# Fitting a Nanobody to an Olive S-Protein Homolog

A tyrosine on one strand of the target lies against two neighbouring side chains of the starting binder, a tryptophan and an arginine. The target is an S-protein homolog from olive (Olea europaea subsp. europaea), and the binder is a nanobody that meets it with three loops, CDR1, CDR2 and CDR3.

Target sequence: MGYKPIVYSKKFNINFVNDLSNPITVRCLRGDWTARTGVPPHGGVAQFSFDCKDRDKPPILAQMYTVDSYYDLSVDIDIQKGCKDCAERGCFWSVRQDGLYQLINGKWVKVGYWDPDR

Starting nanobody: QVQLVESGGGLVQPGGSLRLSCAASGFTLSGYTMGWFRQDPGKEREFVAALFWRSGRTAYADSVKGRFTISRDNAKNTLYLQMNNPKPEDTAVYYCARRKGFAGIKRESDYAYWGQGTQVTVSS

All structures and effects on binding here are computed predictions, not measurements. Each design makes substitutions in the template, meaning the best nanobody so far. Numbering runs sequentially along each chain rather than by an antibody scheme, and residues are the binder's unless marked as the target's.

## Design 1

Problem: The substitutions are phenylalanine 27 to histidine in CDR1 and glycine 104 to valine in CDR3. Phe27 rests against target Gly31, while Gly104 has no steady partner. Would discarding this design mean missing a better predicted binder?

Solution: No, predicted binding declines, and the template stays. No reliable pose emerges, so contacts cannot show which substitution is responsible.

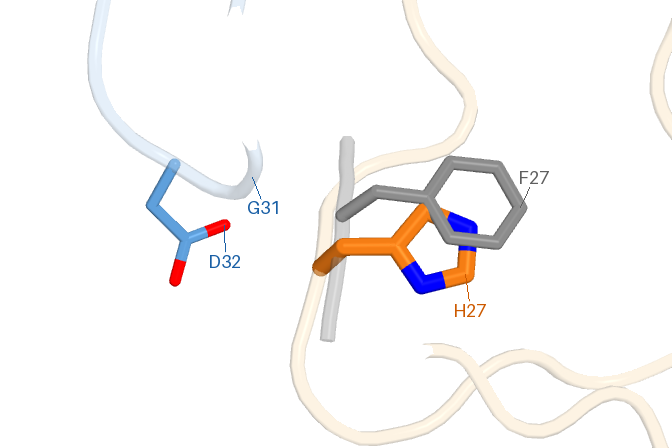
Phenylalanine 27 to histidine is overlaid on the template's pose near target Gly31 and Asp32, with the old side chain gray, the new one orange and target residues blue. Only one of the repeated predictions is pictured each time, with dashes for its possible hydrogen bonds; the text follows the consensus of the predictions, so the two can differ.

## Design 2

Problem: The substitution is alanine 103 to serine, at a CDR3 position with no consistent target contact. Can this design out-bind the template in the prediction?

Solution: Yes, it is predicted to bind better and becomes the template. Ser103 only grazes target Pro116, and Ile105 loses its packing against target Asp117. A small polar side chain may suit this spot, but the contacts do not explain the gain.

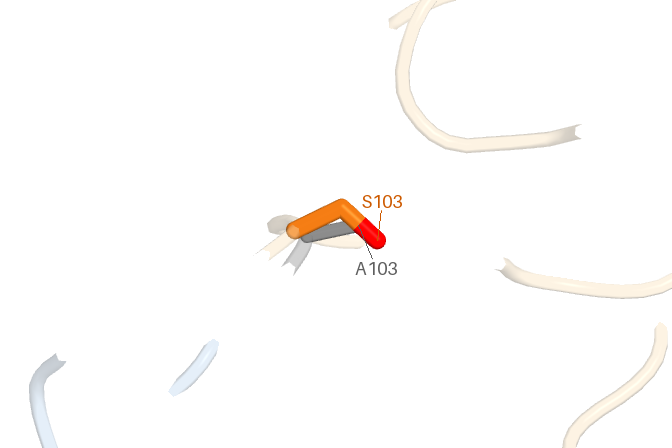
Alanine 103 to serine is shown with no target residue near enough to draw.

## Design 3

Problem: This design changes glycine 31 to asparagine in CDR1 and arginine 57 to proline in CDR2. The Gly31 backbone hydrogen-bonds to target Gln63, and Arg57 lies against target Tyr70. Is predicted affinity enhanced over the template?

Solution: No, predicted affinity is greatly diminished, and the binder's placement is uncertain. Proline restricts the backbone and lacks arginine's reach, which could disturb CDR2, but neither substitution is tested alone.

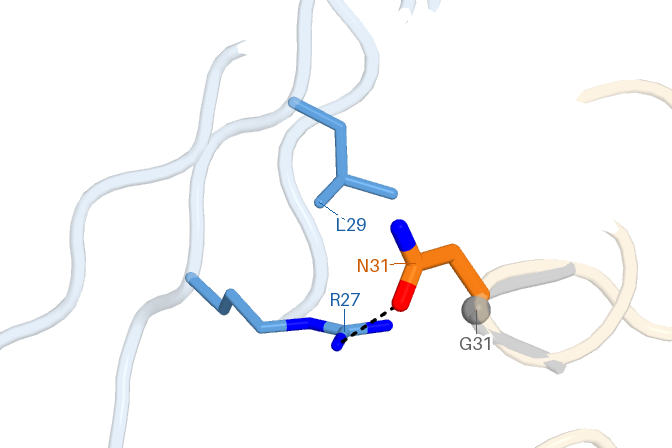
Glycine 31 to asparagine is shown beside target Arg27 and Leu29.

## Design 4

Problem: Arg57 in CDR2 contacts target Tyr70, and Ser103 in CDR3 brushes target Pro116. How does changing arginine 57 to serine and serine 103 to isoleucine affect computed affinity?

Solution: Computed affinity falls sharply, with no dependable pose. Serine may be too short to reach target Tyr70, or the branched isoleucine may crowd its surroundings.

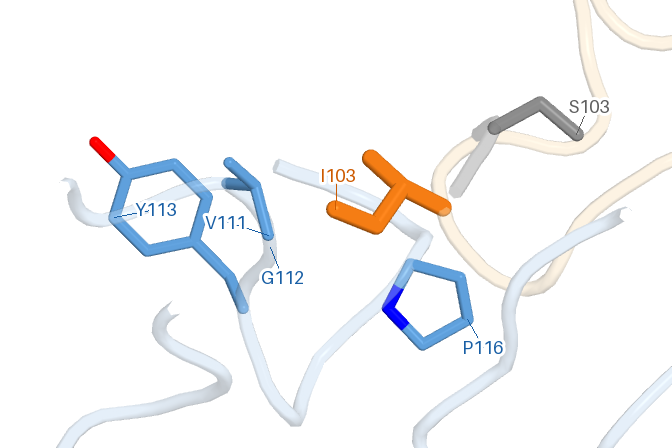
Serine 103 to isoleucine is overlaid on the template's pose near target Val111, Gly112, Tyr113 and Pro116.

## Design 5

Problem: The substitutions are threonine 33 to valine in CDR1 and arginine 107 to glutamate in CDR3. Neither original residue steadily touches the target. Would you keep this design or drop it?

Solution: Drop it; modelled binding suffers badly, and no convincing complex forms. One substitution removes a hydroxyl and the other reverses a charge, but direct contacts do not account for the loss.

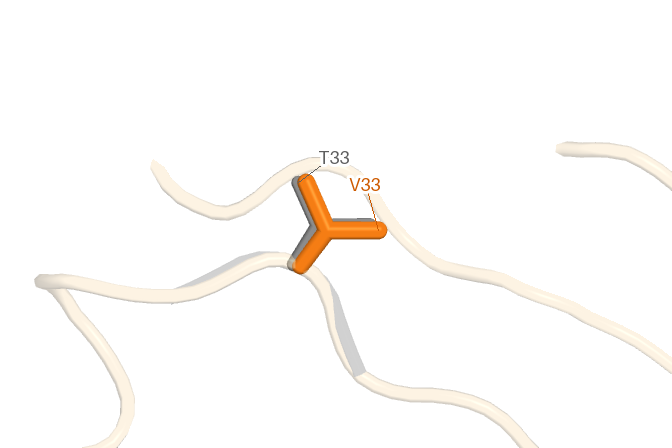
Threonine 33 to valine is overlaid on the template's pose, with no target residue close enough to draw.

## Design 6

Problem: This design changes phenylalanine 52 to tryptophan in CDR2 and phenylalanine 102 to threonine in CDR3. Phe52 sits against target Pro116, while Phe102 touches target Val111 and hydrogen-bonds through its backbone to target Ser74. Would discarding it mean missing a better predicted binder?

Solution: Yes, it is predicted to bind far better and becomes the template. Trp52 still meets target Pro116, and Thr102 keeps the backbone bond while giving up target Val111. The larger ring may cover the proline better, or position 102 may prefer a small polar residue; the credit cannot be divided.

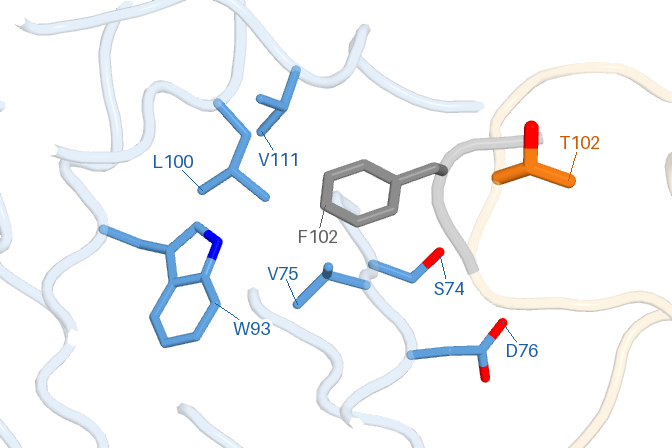
Phenylalanine 102 to threonine is shown among target Ser74, Val75, Asp76, Trp93, Leu100 and Val111.

## Design 7

Problem: The substitutions are threonine 28 to leucine in CDR1 and threonine 102 to leucine in CDR3. Thr28 skims target Gly31 and Asp32, and the Thr102 backbone bonds to target Ser74. Is this design expected to out-bind the template?

Solution: No, it falls far short in the prediction and has no trustworthy pose. Both positions trade a hydroxyl for hydrophobic bulk, and either exchange could be costly.

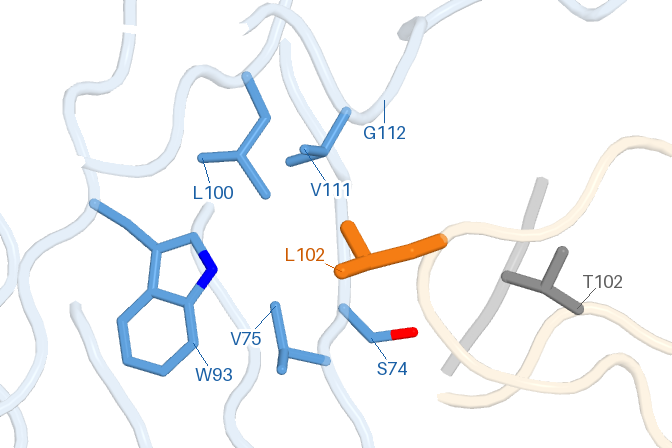
Threonine 102 to leucine is shown among target Ser74, Val75, Trp93, Leu100, Val111 and Gly112.

## Design 8

Problem: This design changes threonine 28 to isoleucine in CDR1 and serine 103 to asparagine in CDR3. Thr28 lightly touches target Gly31 and Asp32, and Ser103 now rests against target Tyr113. Is predicted affinity enhanced?

Solution: No, predicted affinity is comparable, so the template stays. Ile28 keeps the same light contacts, and Asn103 both touches target Tyr113 and hydrogen-bonds to its backbone. The Phe27 backbone gains a bond to target Asp32, but Thr102 loses its bond to target Ser74, so the changes may cancel. Tolerance of Ile28 hints that Leu102 is the larger problem in Design 7.

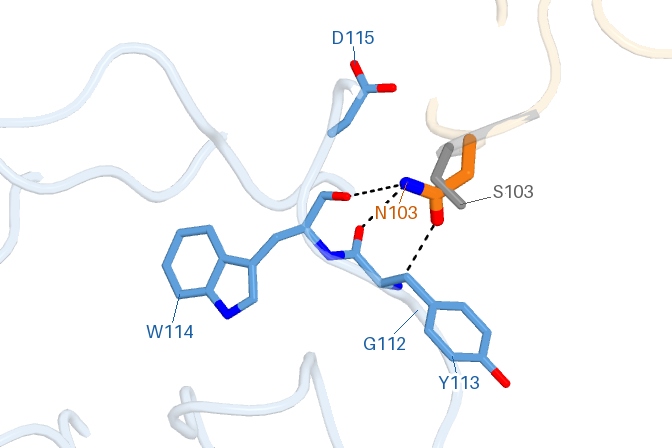
Serine 103 to asparagine is shown beside target Gly112, Tyr113, Trp114 and Asp115.

## Design 9

Problem: Arg54 in CDR2 lies against target Tyr65 and hydrogen-bonds to the backbone of target Ser69, while Arg99 in CDR3 has no stable target contact. What does changing arginine 54 to tyrosine and arginine 99 to tyrosine do to computed affinity?

Solution: Computed affinity decreases steeply, and the binder cannot be placed reliably. Tyrosine probably cannot reproduce the hydrogen bonding of Arg54, although losing Arg99 may also matter.

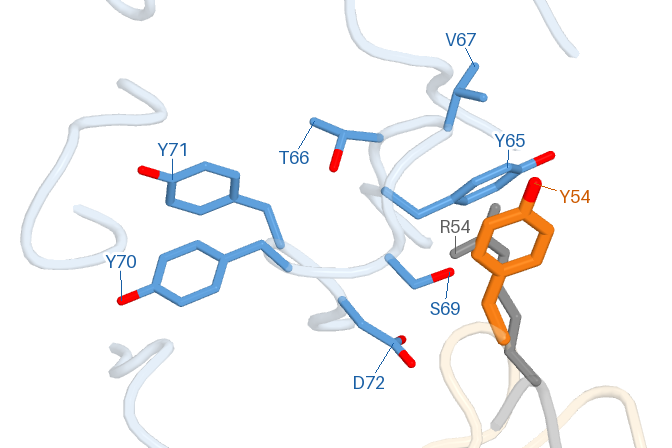
Arginine 54 to tyrosine is shown with target Tyr65, Thr66, Val67 and Ser69 through Asp72.

## Design 10

Problem: The substitutions are glycine 31 to asparagine in CDR1 and serine 55 to histidine in CDR2. The Gly31 backbone bonds to target Gln63, and Ser55 just reaches target Tyr70. Would you keep this design or drop it?

Solution: Keep it; predicted binding improves, and it becomes the template. Asn31 retains the bond to target Gln63, hydrogen-bonds to target Arg27 through backbone and side chain, and nestles against target Arg27 and Leu29. His55 only brushes target Val67 and Ser69, while Arg57 gains a bond to the backbone of target Tyr70.

The asparagine amide is a plausible partner for the target's arginine, though its effect is not isolated. Its presence here also points to proline as the likelier fault in Design 3, which uses an earlier template.

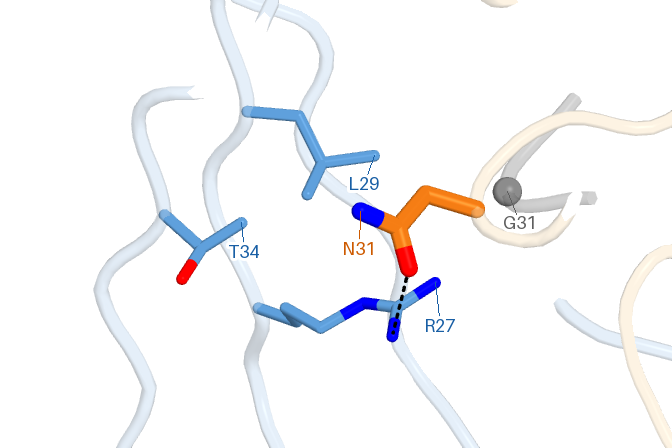
Glycine 31 to asparagine is shown beside target Arg27, Leu29 and Thr34.

## Design 11

Problem: The substitution is tryptophan 53 to serine in CDR2. Trp53 fits against target Arg27, Gln63, Tyr65 and Asp72, and hydrogen-bonds to that aspartate. Would discarding this design mean missing a better predicted binder?

Solution: No, modelled binding declines severely. Ser53 scarcely reaches target Arg27 and Gln63. Asn31 also loses its packing against target Arg27, and Arg54 loses a bond to the backbone of target Thr66. The broad indole ring apparently fills this part of the site and steadies neighbouring contacts, while its NH suits the aspartate.

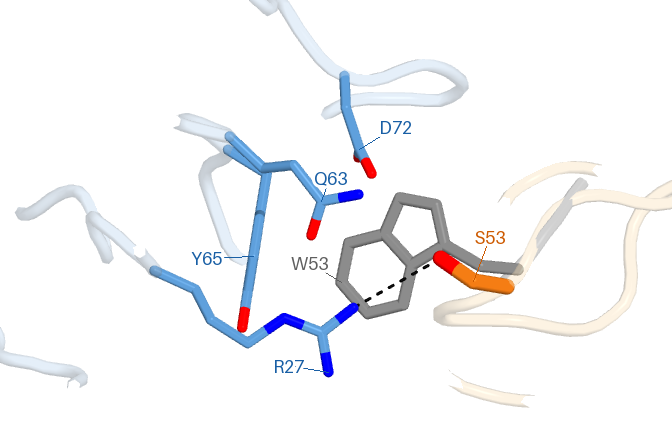
Tryptophan 53 to serine is shown among target Arg27, Gln63, Tyr65 and Asp72.

## Design 12

Problem: This design changes tyrosine 32 to asparagine in CDR1 and arginine 54 to glutamine in CDR2. Tyr32 contacts target Leu29 and Leu61 and bonds to the backbone of target Gly31. Arg54 lies against target Tyr65 and bonds to target Thr66 and Ser69. Can it out-bind the template in the prediction?

Solution: No, predicted binding is far weaker, with no credible pose. Asparagine probably covers the leucines poorly, and glutamine has less reach and fewer hydrogen-bond donors than arginine. Either could explain the loss.

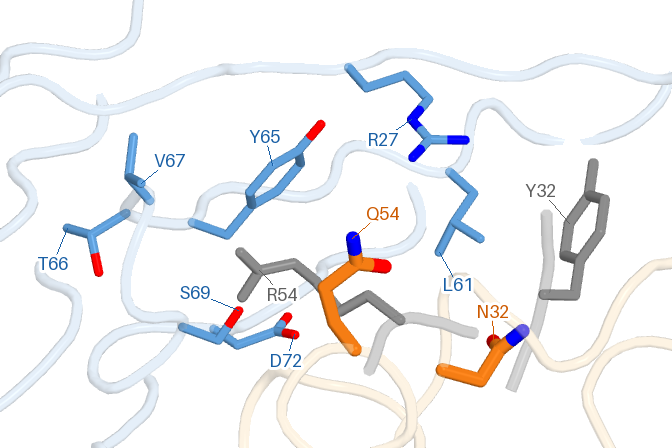
Arginine 54 to glutamine and tyrosine 32 to asparagine are shown with target Arg27, Leu61, Tyr65, Thr66, Val67, Ser69 and Asp72.

## Design 13

Problem: The substitutions are glycine 26 to asparagine in CDR1 and glycine 101 to lysine in CDR3. Gly26 grazes target Gly31 and Asp32, and the Gly101 backbone hydrogen-bonds to target Asp76. Is predicted affinity enhanced?

Solution: No, predicted affinity is much diminished, and the pose is unresolved. Lysine near an aspartate looks attractive, but the backbone's close approach may require glycine. A cost at position 26 cannot be excluded.

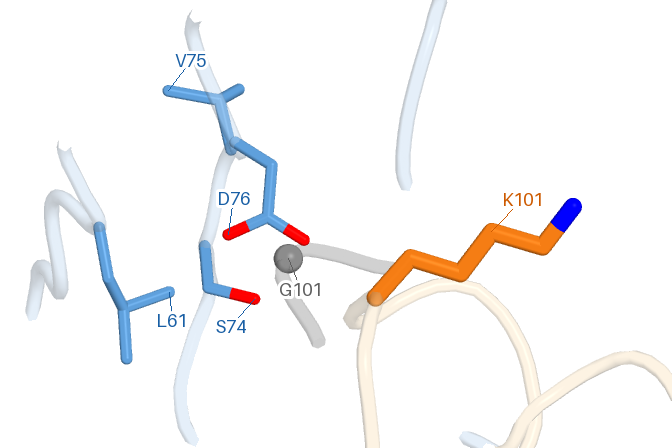
Glycine 101 to lysine is shown near target Leu61, Ser74, Val75 and Asp76.

## Design 14

Problem: Arg54 in CDR2 touches target Tyr65 and hydrogen-bonds to the backbones of target Thr66 and Ser69, as well as that serine's side chain. How does changing arginine 54 to phenylalanine affect computed affinity?

Solution: Computed affinity drops sharply. Phe54 still touches target Tyr65 but makes none of those bonds, and the pose shifts. Gly101 and Thr102 gain backbone bonds to target Ser74 and Tyr113, respectively. Meanwhile, Asn31 loses its packing and backbone bond with target Arg27, and Tyr32 leaves target Leu29. Packing alone seems insufficient at position 54.

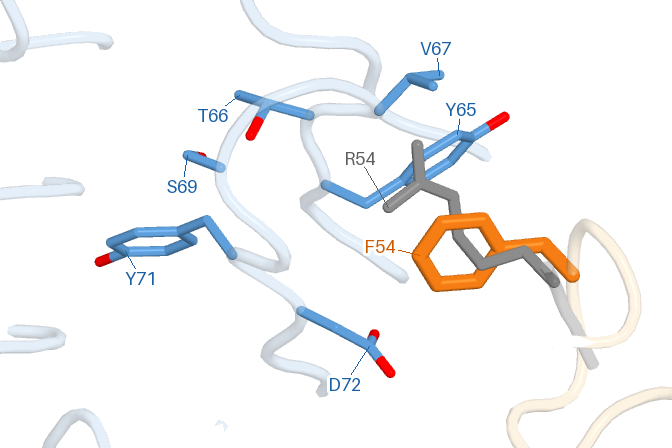
Arginine 54 to phenylalanine is shown with target Tyr65, Thr66, Val67, Ser69, Tyr71 and Asp72.

## Design 15

Problem: This design changes tyrosine 32 to methionine in CDR1 and arginine 57 to threonine in CDR2. Tyr32 covers target Leu29 and Leu61 and bonds to target Gly31, while Arg57 touches target Tyr70 and bonds to its backbone. Would you keep it or drop it?

Solution: Drop it; expected binding suffers greatly, and no clear pose results. Methionine is hydrophobic but lacks tyrosine's ring and hydroxyl, and threonine may be too short to replace arginine. Their separate effects are unknown.

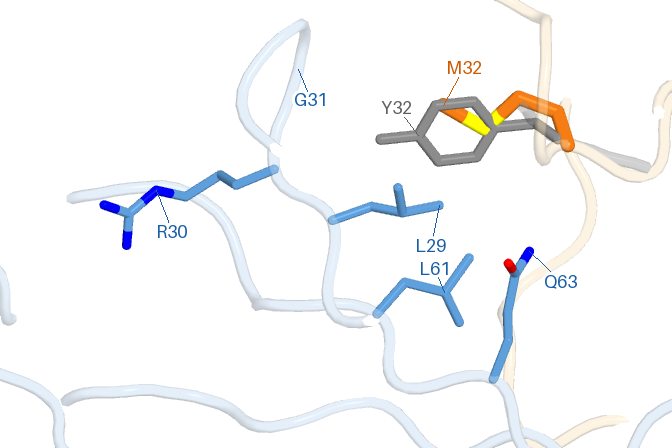
Tyrosine 32 to methionine is overlaid on the template's pose near target Leu29, Arg30, Gly31, Leu61 and Gln63.

## What this target wants from a binder

Design 10 is the best overall, with a confidently modelled interface and far better predicted binding than the start. It carries glycine 31 to asparagine, phenylalanine 52 to tryptophan, serine 55 to histidine, phenylalanine 102 to threonine and alanine 103 to serine.

Final nanobody: QVQLVESGGGLVQPGGSLRLSCAASGFTLSNYTMGWFRQDPGKEREFVAALWWRHGRTAYADSVKGRFTISRDNAKNTLYLQMNNPKPEDTAVYYCARRKGTSGIKRESDYAYWGQGTQVTVSS

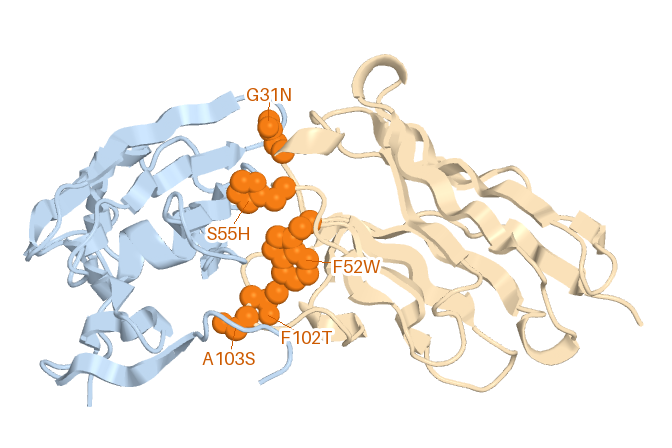
The final complex shows the target in pale blue, the binder in pale orange and side chains that differ from the start as orange spheres.

Single substitutions give the clearest lessons. The predictions favor a large aromatic, Trp53, against target Arg27, Gln63, Tyr65 and Asp72, and a long hydrogen-bond donor, Arg54, reaching target Thr66 and Ser69. They also favor the small polar Ser103, which in the final complex bonds to the backbone of target Tyr113.

Paired substitutions lend softer support to Asn31 beside target Arg27, Tyr32 over target Leu29 and Leu61, Trp52 against target Tyr71 and Pro116, and Arg57 along target Tyr70. In CDR3, they favor compact Gly101 and Thr102, whose backbones bond to target Asp76 and Ser74. Lys106 forms a modelled salt bridge with target Asp117, though no design tests it.

The predictions argue against shrinking Trp53 or trading Arg54 for an aromatic ring. More tentatively, they disfavor replacing Tyr32, shortening Arg57, enlarging Gly101, or putting bulky hydrophobic side chains at positions 102 and 103.